Designing an antibody Fv against flagellar protein FlgN

Target, FlgN from Bacillota: MDINRYTTEELLSLAEAKRESLNQALRLTQAMLEVLAGETPEYIEVLLDERQHCFDKVEEINRSYDLLYINVREQLSPEGFALVRSIEQAALEIGRSIQVVDKEVSEGMHALLSELRQKLVNVNTGKKGLAAYSQHEQPGEGVLVDEKK

Starting Fv, numbered sequentially along each chain: VH: DVQLQESGPSLVKPSQTLSLTCSVTGDSITSGNYSWIRKFPGNRLEYMGYVDSNGYPYYNPSLKSRISITRDTSKNQYYLDLNSVTTEDTATYYCANDNKFYWGQGTLVTVSA VL: DIVLTQSPATLSVTPGNSVSLSCRASQSVALGLHWYQQKSHESPRLLIKFAVVRASGIPSRFSGSGSGTDFTLSINSVETEDFGMYFCQQNLQDPFTFGGGTKLEIK

Modelled complex:
């Protein structure tokens, strides 16, 4: 009873930490859309840097989670397994949402650069934002969507 | 335009469950995070929790043993249940959309014998 | 939990003058900081989202600045309709939290 509950709580804690870090990354990605719409694209780099910290944390959590899961998977109660899978599914959906919003951010950056060129404005600021975005672009499938086995 | 409207009892007795409904029009409750927030006498605001676009809840740890947030997508409504209330749960309760920053009008709930 | 500390608690101003309200976060919230106005018997009204983006329909005399831990709401040429409570809120890290508020009142 207590051994199985204790082990299940460790897995749940890691799953919740991953879900929370992905939620933070989603919120940062959504903020990028808002600063583009507000015509303040200079803030994109700050948001990208902070989002990268979230992805790095998720990657660290994935390693710890995978090691613990391997050692305890056959000891999970049906209730514990169902709860773990529920949180994993929530994290998967957040990862997919990040990819969708990130595509909108990419489109918004492209539109901004095109607008600056049409107005014969110096495009270096827009190119710096796009270059920073491209360097932080994460296809992210291993970090955002973690399929067991 | 999105509109959120709280409904439920204005008076609840201690130890009972406070149950509120938020009715949403002009947006789907599956389009983002829908939350409950309360304002105590003395102007302190507390974020209680949310249900996300996929139906997964998050609860403020200070309330986790007492709170439940659920939804009915066919009615476009979501709900707050707060168990075992005390007079310290007297507050104005708001429903809100966290992504679009819409707030309901608020409903005062008094907990007294 | 991320603590948001607002200062000053009360700010008295003569209409026509400009003011700045402060919100400090106990740890970085990046741009996940939002400003609300709340008048007596009303719901909170969003002024600034994501620290720096003015909400739709908000007069240009309102502006936000800052990122990370230190944030400022500025009101240029305060009008009589601006008096009331002002709150900051962070939504980067769960649980989301609010500041204690600044009361803006007529001098």
């Amino acid at each position: 009873m207590d051994i199985n509950r204790y082990t299940t709580e460790e897995l749940l804690s890691l799953a919740e930490a991953k879900r929370e870090s992905l939620n933070q990354a989603l919120r940062l990605t959504q903020a990028m859309l808002e600063v583009l719409a507000g015509e303040t694209p200079e803030y994109i780099e700050v948001l990208l840097d902070e989002r990268q910290h979230c992805f790095d944390k998720v990657e660290e959590i994935n390693r710890s989670y995978d090691l613990l899961y391997i050692n305890v998977r056959e000891q999970l109660s049906p209730e514990g397994f169902a709860l773990v899978r529920s949180i994993e599914q929530a994290a998967l959906e957040i990862g997919r949402s990040i990819q969708v919003v990130d595509k909108e951010v990419s489109e918004g950056m492209h539109a901004l650069l095109s607008e600056l060129r049409q107005k014969l404005v110096n495009v270096n600021t827009g190119k710096k934002g796009l270059a920073a975005y491209s360097q932080h672009e994460q296809p992210g499938e291993g970090v955002l969507v973690d399929e067991k086995k | 335009d999105v509109q959120l409207q709280e409904s439920g009892p204005s008076l609840v007795k201690p130890s009972q469950t406070l149950s509120l409904t938020c009715s949403v029009t002009g947006d789907s409750i599956t389009s983002g995070n829908y939350s409950w927030i309360r304002k105590f006498p003395g102007n302190r605001l507390e974020y209680m929790g949310y249900v996300d676009s996929n139906g997964y809840p998050y609860y403020n740890p200070s309330l986790k043993s007492r709170i439940s947030i659920t939804r009915d997508t066919s009615k476009n409504q979501y709900y707050l249940d707060l168990n075992s209330v005390t007079t310290e749960d007297t507050a104005t309760y708001y429903c809100a959309n966290d992504n679009k920053f819409y707030w309901g009008q608020g409903t005062l709930v008094t907990v007294s014998a | 939990d991320i603590v948001l500390t607002q200062s000053p608690a009360t700010l008295s101003v003569t209409p026509g003058n400009s003011v700045s309200l402060s919100c400090r976060a106990s740890q970085s919230v990046a741009l996940g900081l939002h400003w609300y106005q709340q008048k007596s018997h009303e719901s909170p009204r969003l002024l600034i989202k994501f620290a720096v983006v003015r909400a739709s329909g908000i007069p240009s005399r309102f502006s936000g600045s800052g990122s990370g831990t230190d944030f400022t709401l500025s009101i240029n040429s305060v009008e009589t309709e601006d008096f009331g409570m002002y709150f900051c809120q962070q939504n980067l890290q769960d649980p989301f939290t609010f500041g204690g508020g600044t009361k803006l009142e007529i001098k």

All structures and outcomes here are computed predictions, not measurements.

1. Problem: Rank VH Y56L + VL F50L + VL V52A against the starting design for predicted binding. Solution: They look equivalent. In CDR-H2, L56 trades target A90 for R19, S86 and I87. In CDR-L2, L50 keeps target A31 and E34, while the small A52 loses Y43. Gains and losses may cancel, and the start remains the current lead.

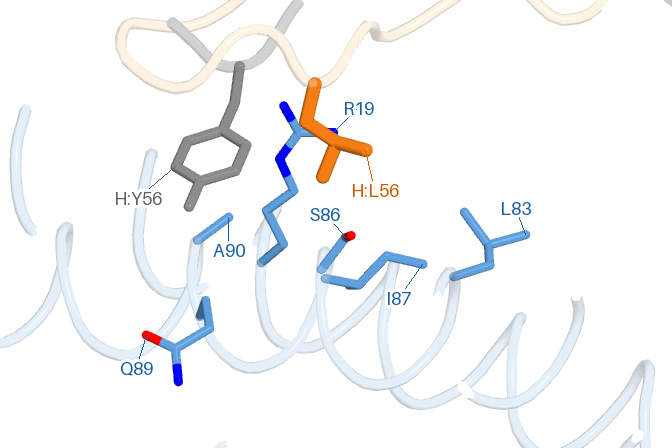
VH Y56L near target R19, S86 and I87, with the old side chain gray, the new one orange and target residues blue. Only one of the repeated predictions is pictured each time, with dashes for its possible hydrogen bonds; the text goes by what most predictions agree on, which may be fewer bonds.

2. Problem: Does VH Y56F + VL L92Y hold the target more tightly? Solution: The prediction is yes. F56, lacking the hydroxyl, adds target S86 and I87 to A90. In CDR-L3, Y92 keeps leucine's contacts with target Q24, L28 and R27. Either ring may improve the fit, and both join the current lead.

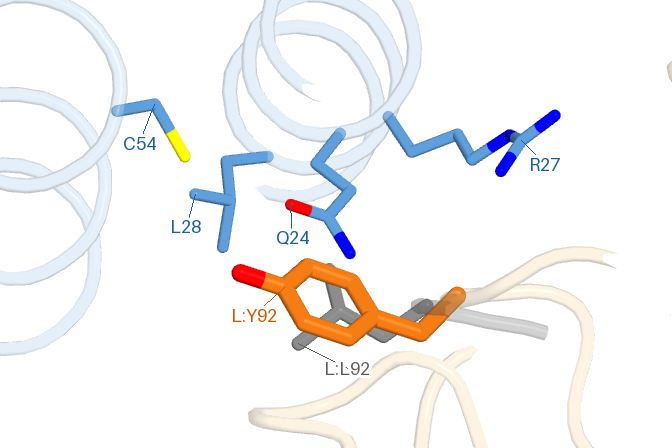
VL L92Y beside target Q24, R27 and L28.

3. Problem: Is VH N33D + VH F56Y + VH N99K a help, a hindrance or neither? Solution: A large predicted hindrance. Previously, N33 in CDR-H1 had no lasting contact and N99 in CDR-H3 only grazed target Q30. The variant cannot be placed reliably, so contacts offer no explanation.

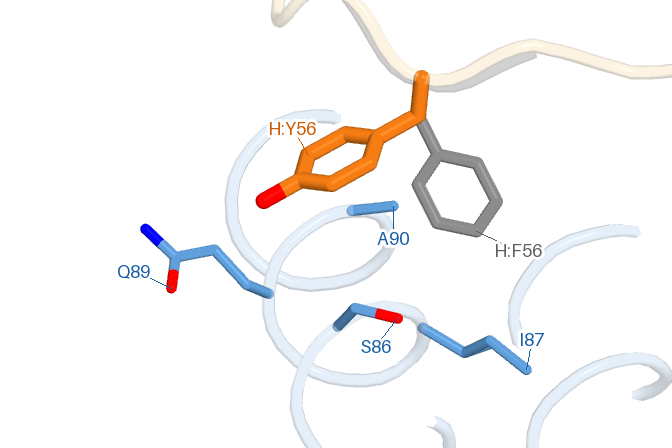
VH F56Y overlaid on the earlier pose, near target S86, I87 and A90.

4. Problem: Which binds more strongly, VL N91W or the current lead? Solution: The variant, by prediction. This CDR-L3 position exchanges a backbone hydrogen bond to target R27 for packing against it, and VL Y92 gains a hydrogen bond to target E50. The broad indole probably suits arginine's long, flat-tipped side chain. W91 is carried forward.

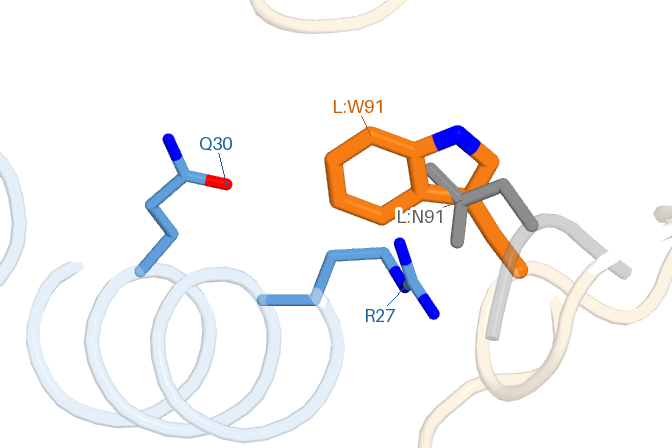
VL N91W beside target R27 and Q30.

5. Problem: Does VH N99Y + VL A30F + VL W91N tighten the grip? Solution: No, the modelled grip loosens greatly. The binder shifts: Y99 meets target H110, F30 in CDR-L1 leaves E50 for E45 and L116, and N91 bonds to R117. Losing CDR-L3's hold on target Q24 and R27 probably outweighs these contacts.

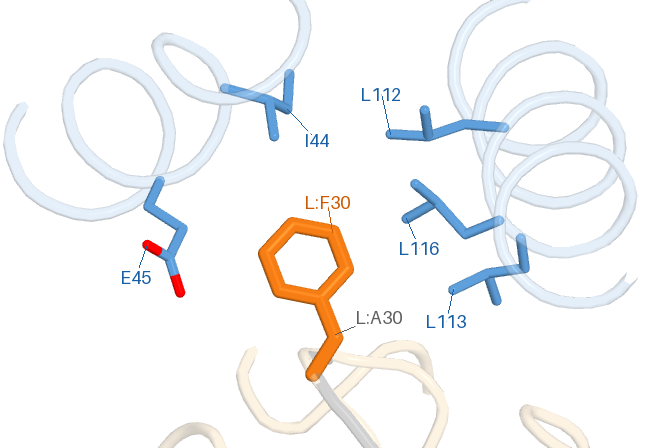
VL A30F near target E45 and L116, with the old binder overlaid on the new pose.

6. Problem: What is the verdict on VH F56Y + VH Y58R + VL F96V? Solution: A predicted help. Y56 extends from target A90 to Q89 and E93. R58 in CDR-H2 rests against target R19, as tyrosine did, despite their like charges. The smaller V96 in CDR-L3 nearly lets go of target R27, while VL W91 gains Q30 and VL D94 gains a salt bridge to R19. No change can be credited alone, and all three enter the current lead.

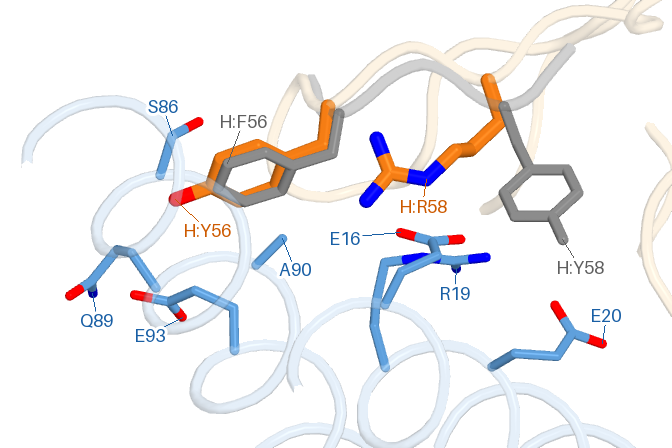
VH F56Y + VH Y58R near target R19, Q89, A90 and E93.

7. Problem: Rank VH N33I + VH R58T against the current lead. Solution: The lead is predicted to bind more strongly. I33 loses asparagine's faint touch on target R27, and T58 only brushes R19. Threonine may be too short to replace the packing that arginine or tyrosine provides.

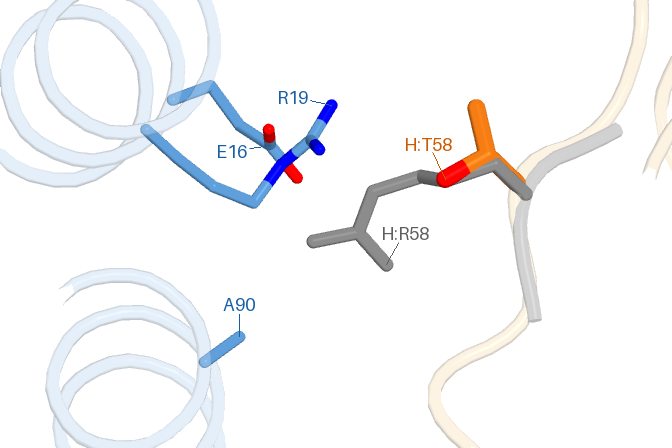
VH R58T near target E16 and R19.

8. Problem: Does VH N33D + VH Y56W hold on more tightly? Solution: No, its predicted hold is far weaker. No reliable pose emerges to show whether W56 can cover target Q89, A90 and E93 as tyrosine did. Variant 3 also carried N33D and lacked a reliable pose, which makes that aspartate suspect without isolating it.

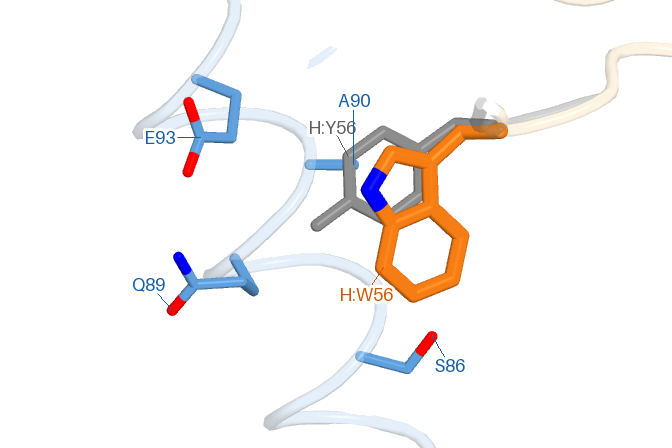
VH Y56W overlaid on the earlier pose, near target Q89, A90 and E93.

9. Problem: Does VH Y56D + VL F50Y + VL D94N help or hinder? Solution: It hinders greatly in the model. D56 leaves target Q89, A90 and E93 for a salt bridge with R19, while Y50 keeps A31 and E34. Neutral N94 in CDR-L3 bonds only to target E20, giving up salt bridges to R19 and R27 and a hydrogen bond to N23. The lost ring and lost charge are both plausible causes.

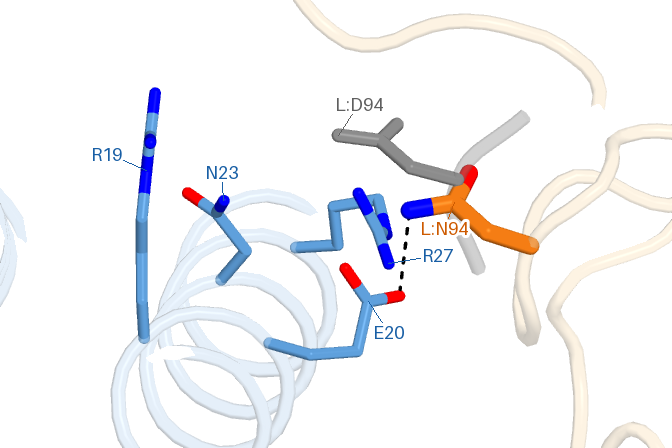
VL D94N among target R19, E20, N23 and R27.

10. Problem: How does VL V52L rank against the current lead? Solution: Its predicted binding is much weaker. Leucine still meets target Y43, but neighbouring VL V53 loses target V35. The longer side chain may push CDR-L2 out of its fit.

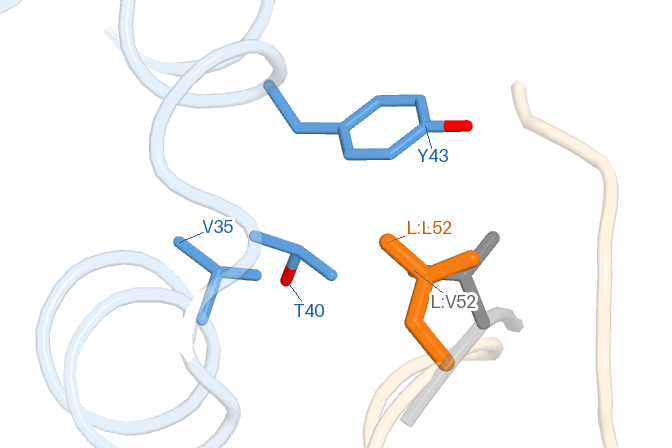
VL V52L near target V35 and Y43.

11. Problem: Does VL K49Y + VL F50Y grip more firmly? Solution: No, the computed grip loosens. At framework position 49, a salt bridge to target E34 becomes a neutral hydrogen bond. Y50 adds target Q30 to A31 and E34, which apparently cannot make up for the lost charge pair.

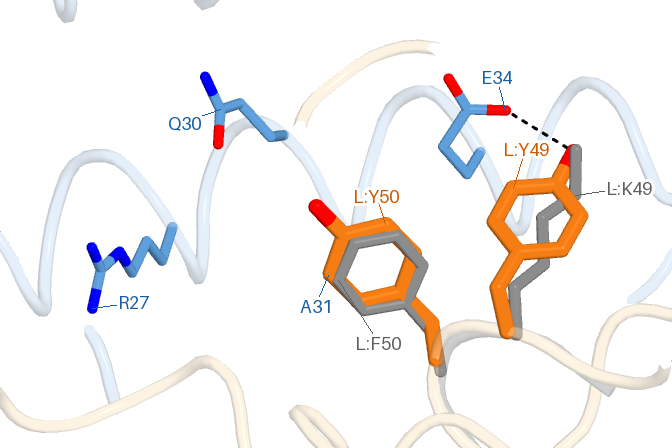
VL K49Y + VL F50Y beside target Q30, A31 and E34.

12. Problem: Is VL Y92H a help, a hindrance or neither? Solution: A large hindrance to predicted binding. Histidine keeps target L28 but loses Q24 and the backbone hydrogen bond to R27. Both tyrosine and leucine held these, suggesting that the site prefers a more hydrophobic side chain.

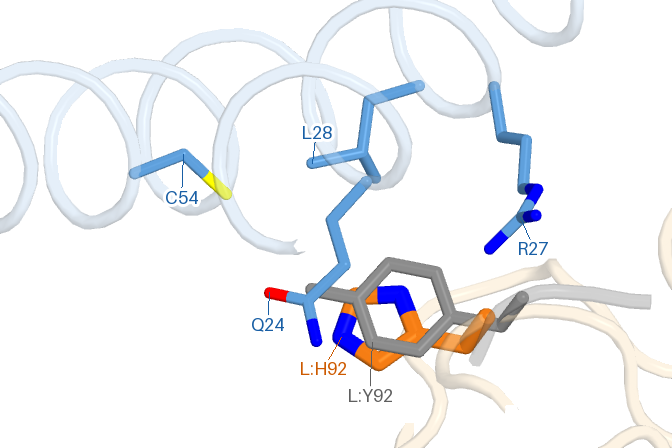
VL Y92H beside target Q24, R27 and L28.

13. Problem: Rank VL L31Y + VL F50H against the current lead. Solution: The lead is predicted to bind far more strongly. In CDR-L1, Y31 trades target Y43 and L47 for V46, perhaps because it is too bulky for leucine's hydrophobic niche. The more polar H50 retains target A31 and E34, but VL D94 loses its salt bridge to R19.

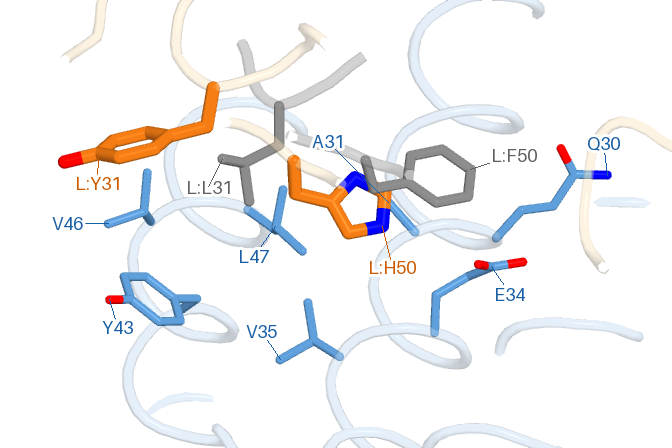
VL L31Y + VL F50H near target A31, E34, Y43, V46 and L47.

14. Problem: Does VL V53I + VL W91N hold the target more tightly? Solution: No, the predicted hold weakens. I53 in CDR-L2 adds target E34 to V35, but N91 replaces packing against R27 and Q30 with a backbone hydrogen bond to R27. Given variant 4, losing the indole is the likelier cause.

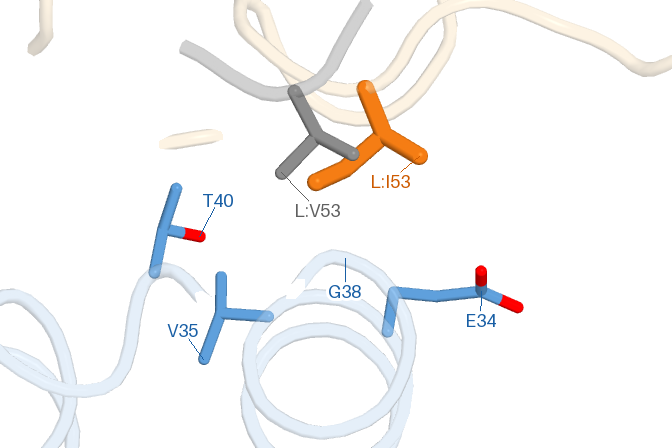
VL V53I beside target E34 and V35.

The best design is variant 6, predicted to bind far better than the start. It carries VH Y58R + VL N91W + VL L92Y + VL F96V, with VH position 56 back at tyrosine.

Its sequence: VH: DVQLQESGPSLVKPSQTLSLTCSVTGDSITSGNYSWIRKFPGNRLEYMGYVDSNGYPRYNPSLKSRISITRDTSKNQYYLDLNSVTTEDTATYYCANDNKFYWGQGTLVTVSA VL: DIVLTQSPATLSVTPGNSVSLSCRASQSVALGLHWYQQKSHESPRLLIKFAVVRASGIPSRFSGSGSGTDFTLSINSVETEDFGMYFCQQWYQDPVTFGGGTKLEIK

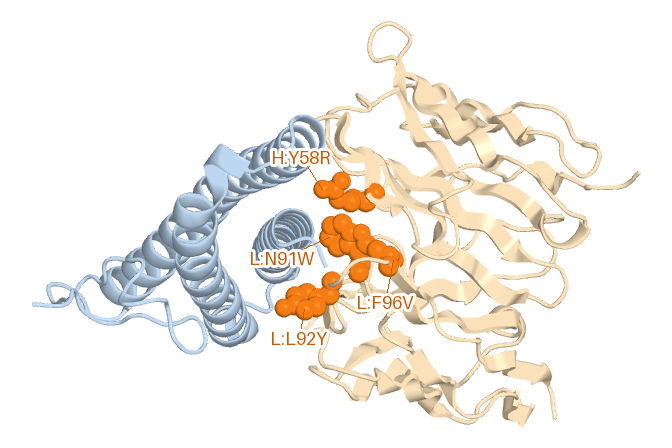
The final complex, with the target pale blue, the binder pale orange and side chains that differ from the start as orange spheres.

The predictions favor a CDR-L3 that grips the target helix from R19 to Q30: tryptophan at VL 91 against R27 and Q30, tyrosine at VL 92 against Q24 and L28, and aspartate at VL 94 pairing with R19 and R27. Nearby, they favor a positive VL K49 for target E34, with hydrophobic VL F50 over A31 and compact aliphatic VL L31, V52 and V53 against Y43, L47 and V35. On VH, tyrosine or phenylalanine at 56 suits target A90, and a long side chain at 58 reaches R19.

The clearest changes to avoid, each tested alone, are leucine at VL 52 and histidine at VL 92. Combined changes also caution against aspartate at VH 33, tyrosine at VL 31, reverting VL 91 to asparagine, and neutralizing VL 49 or 94.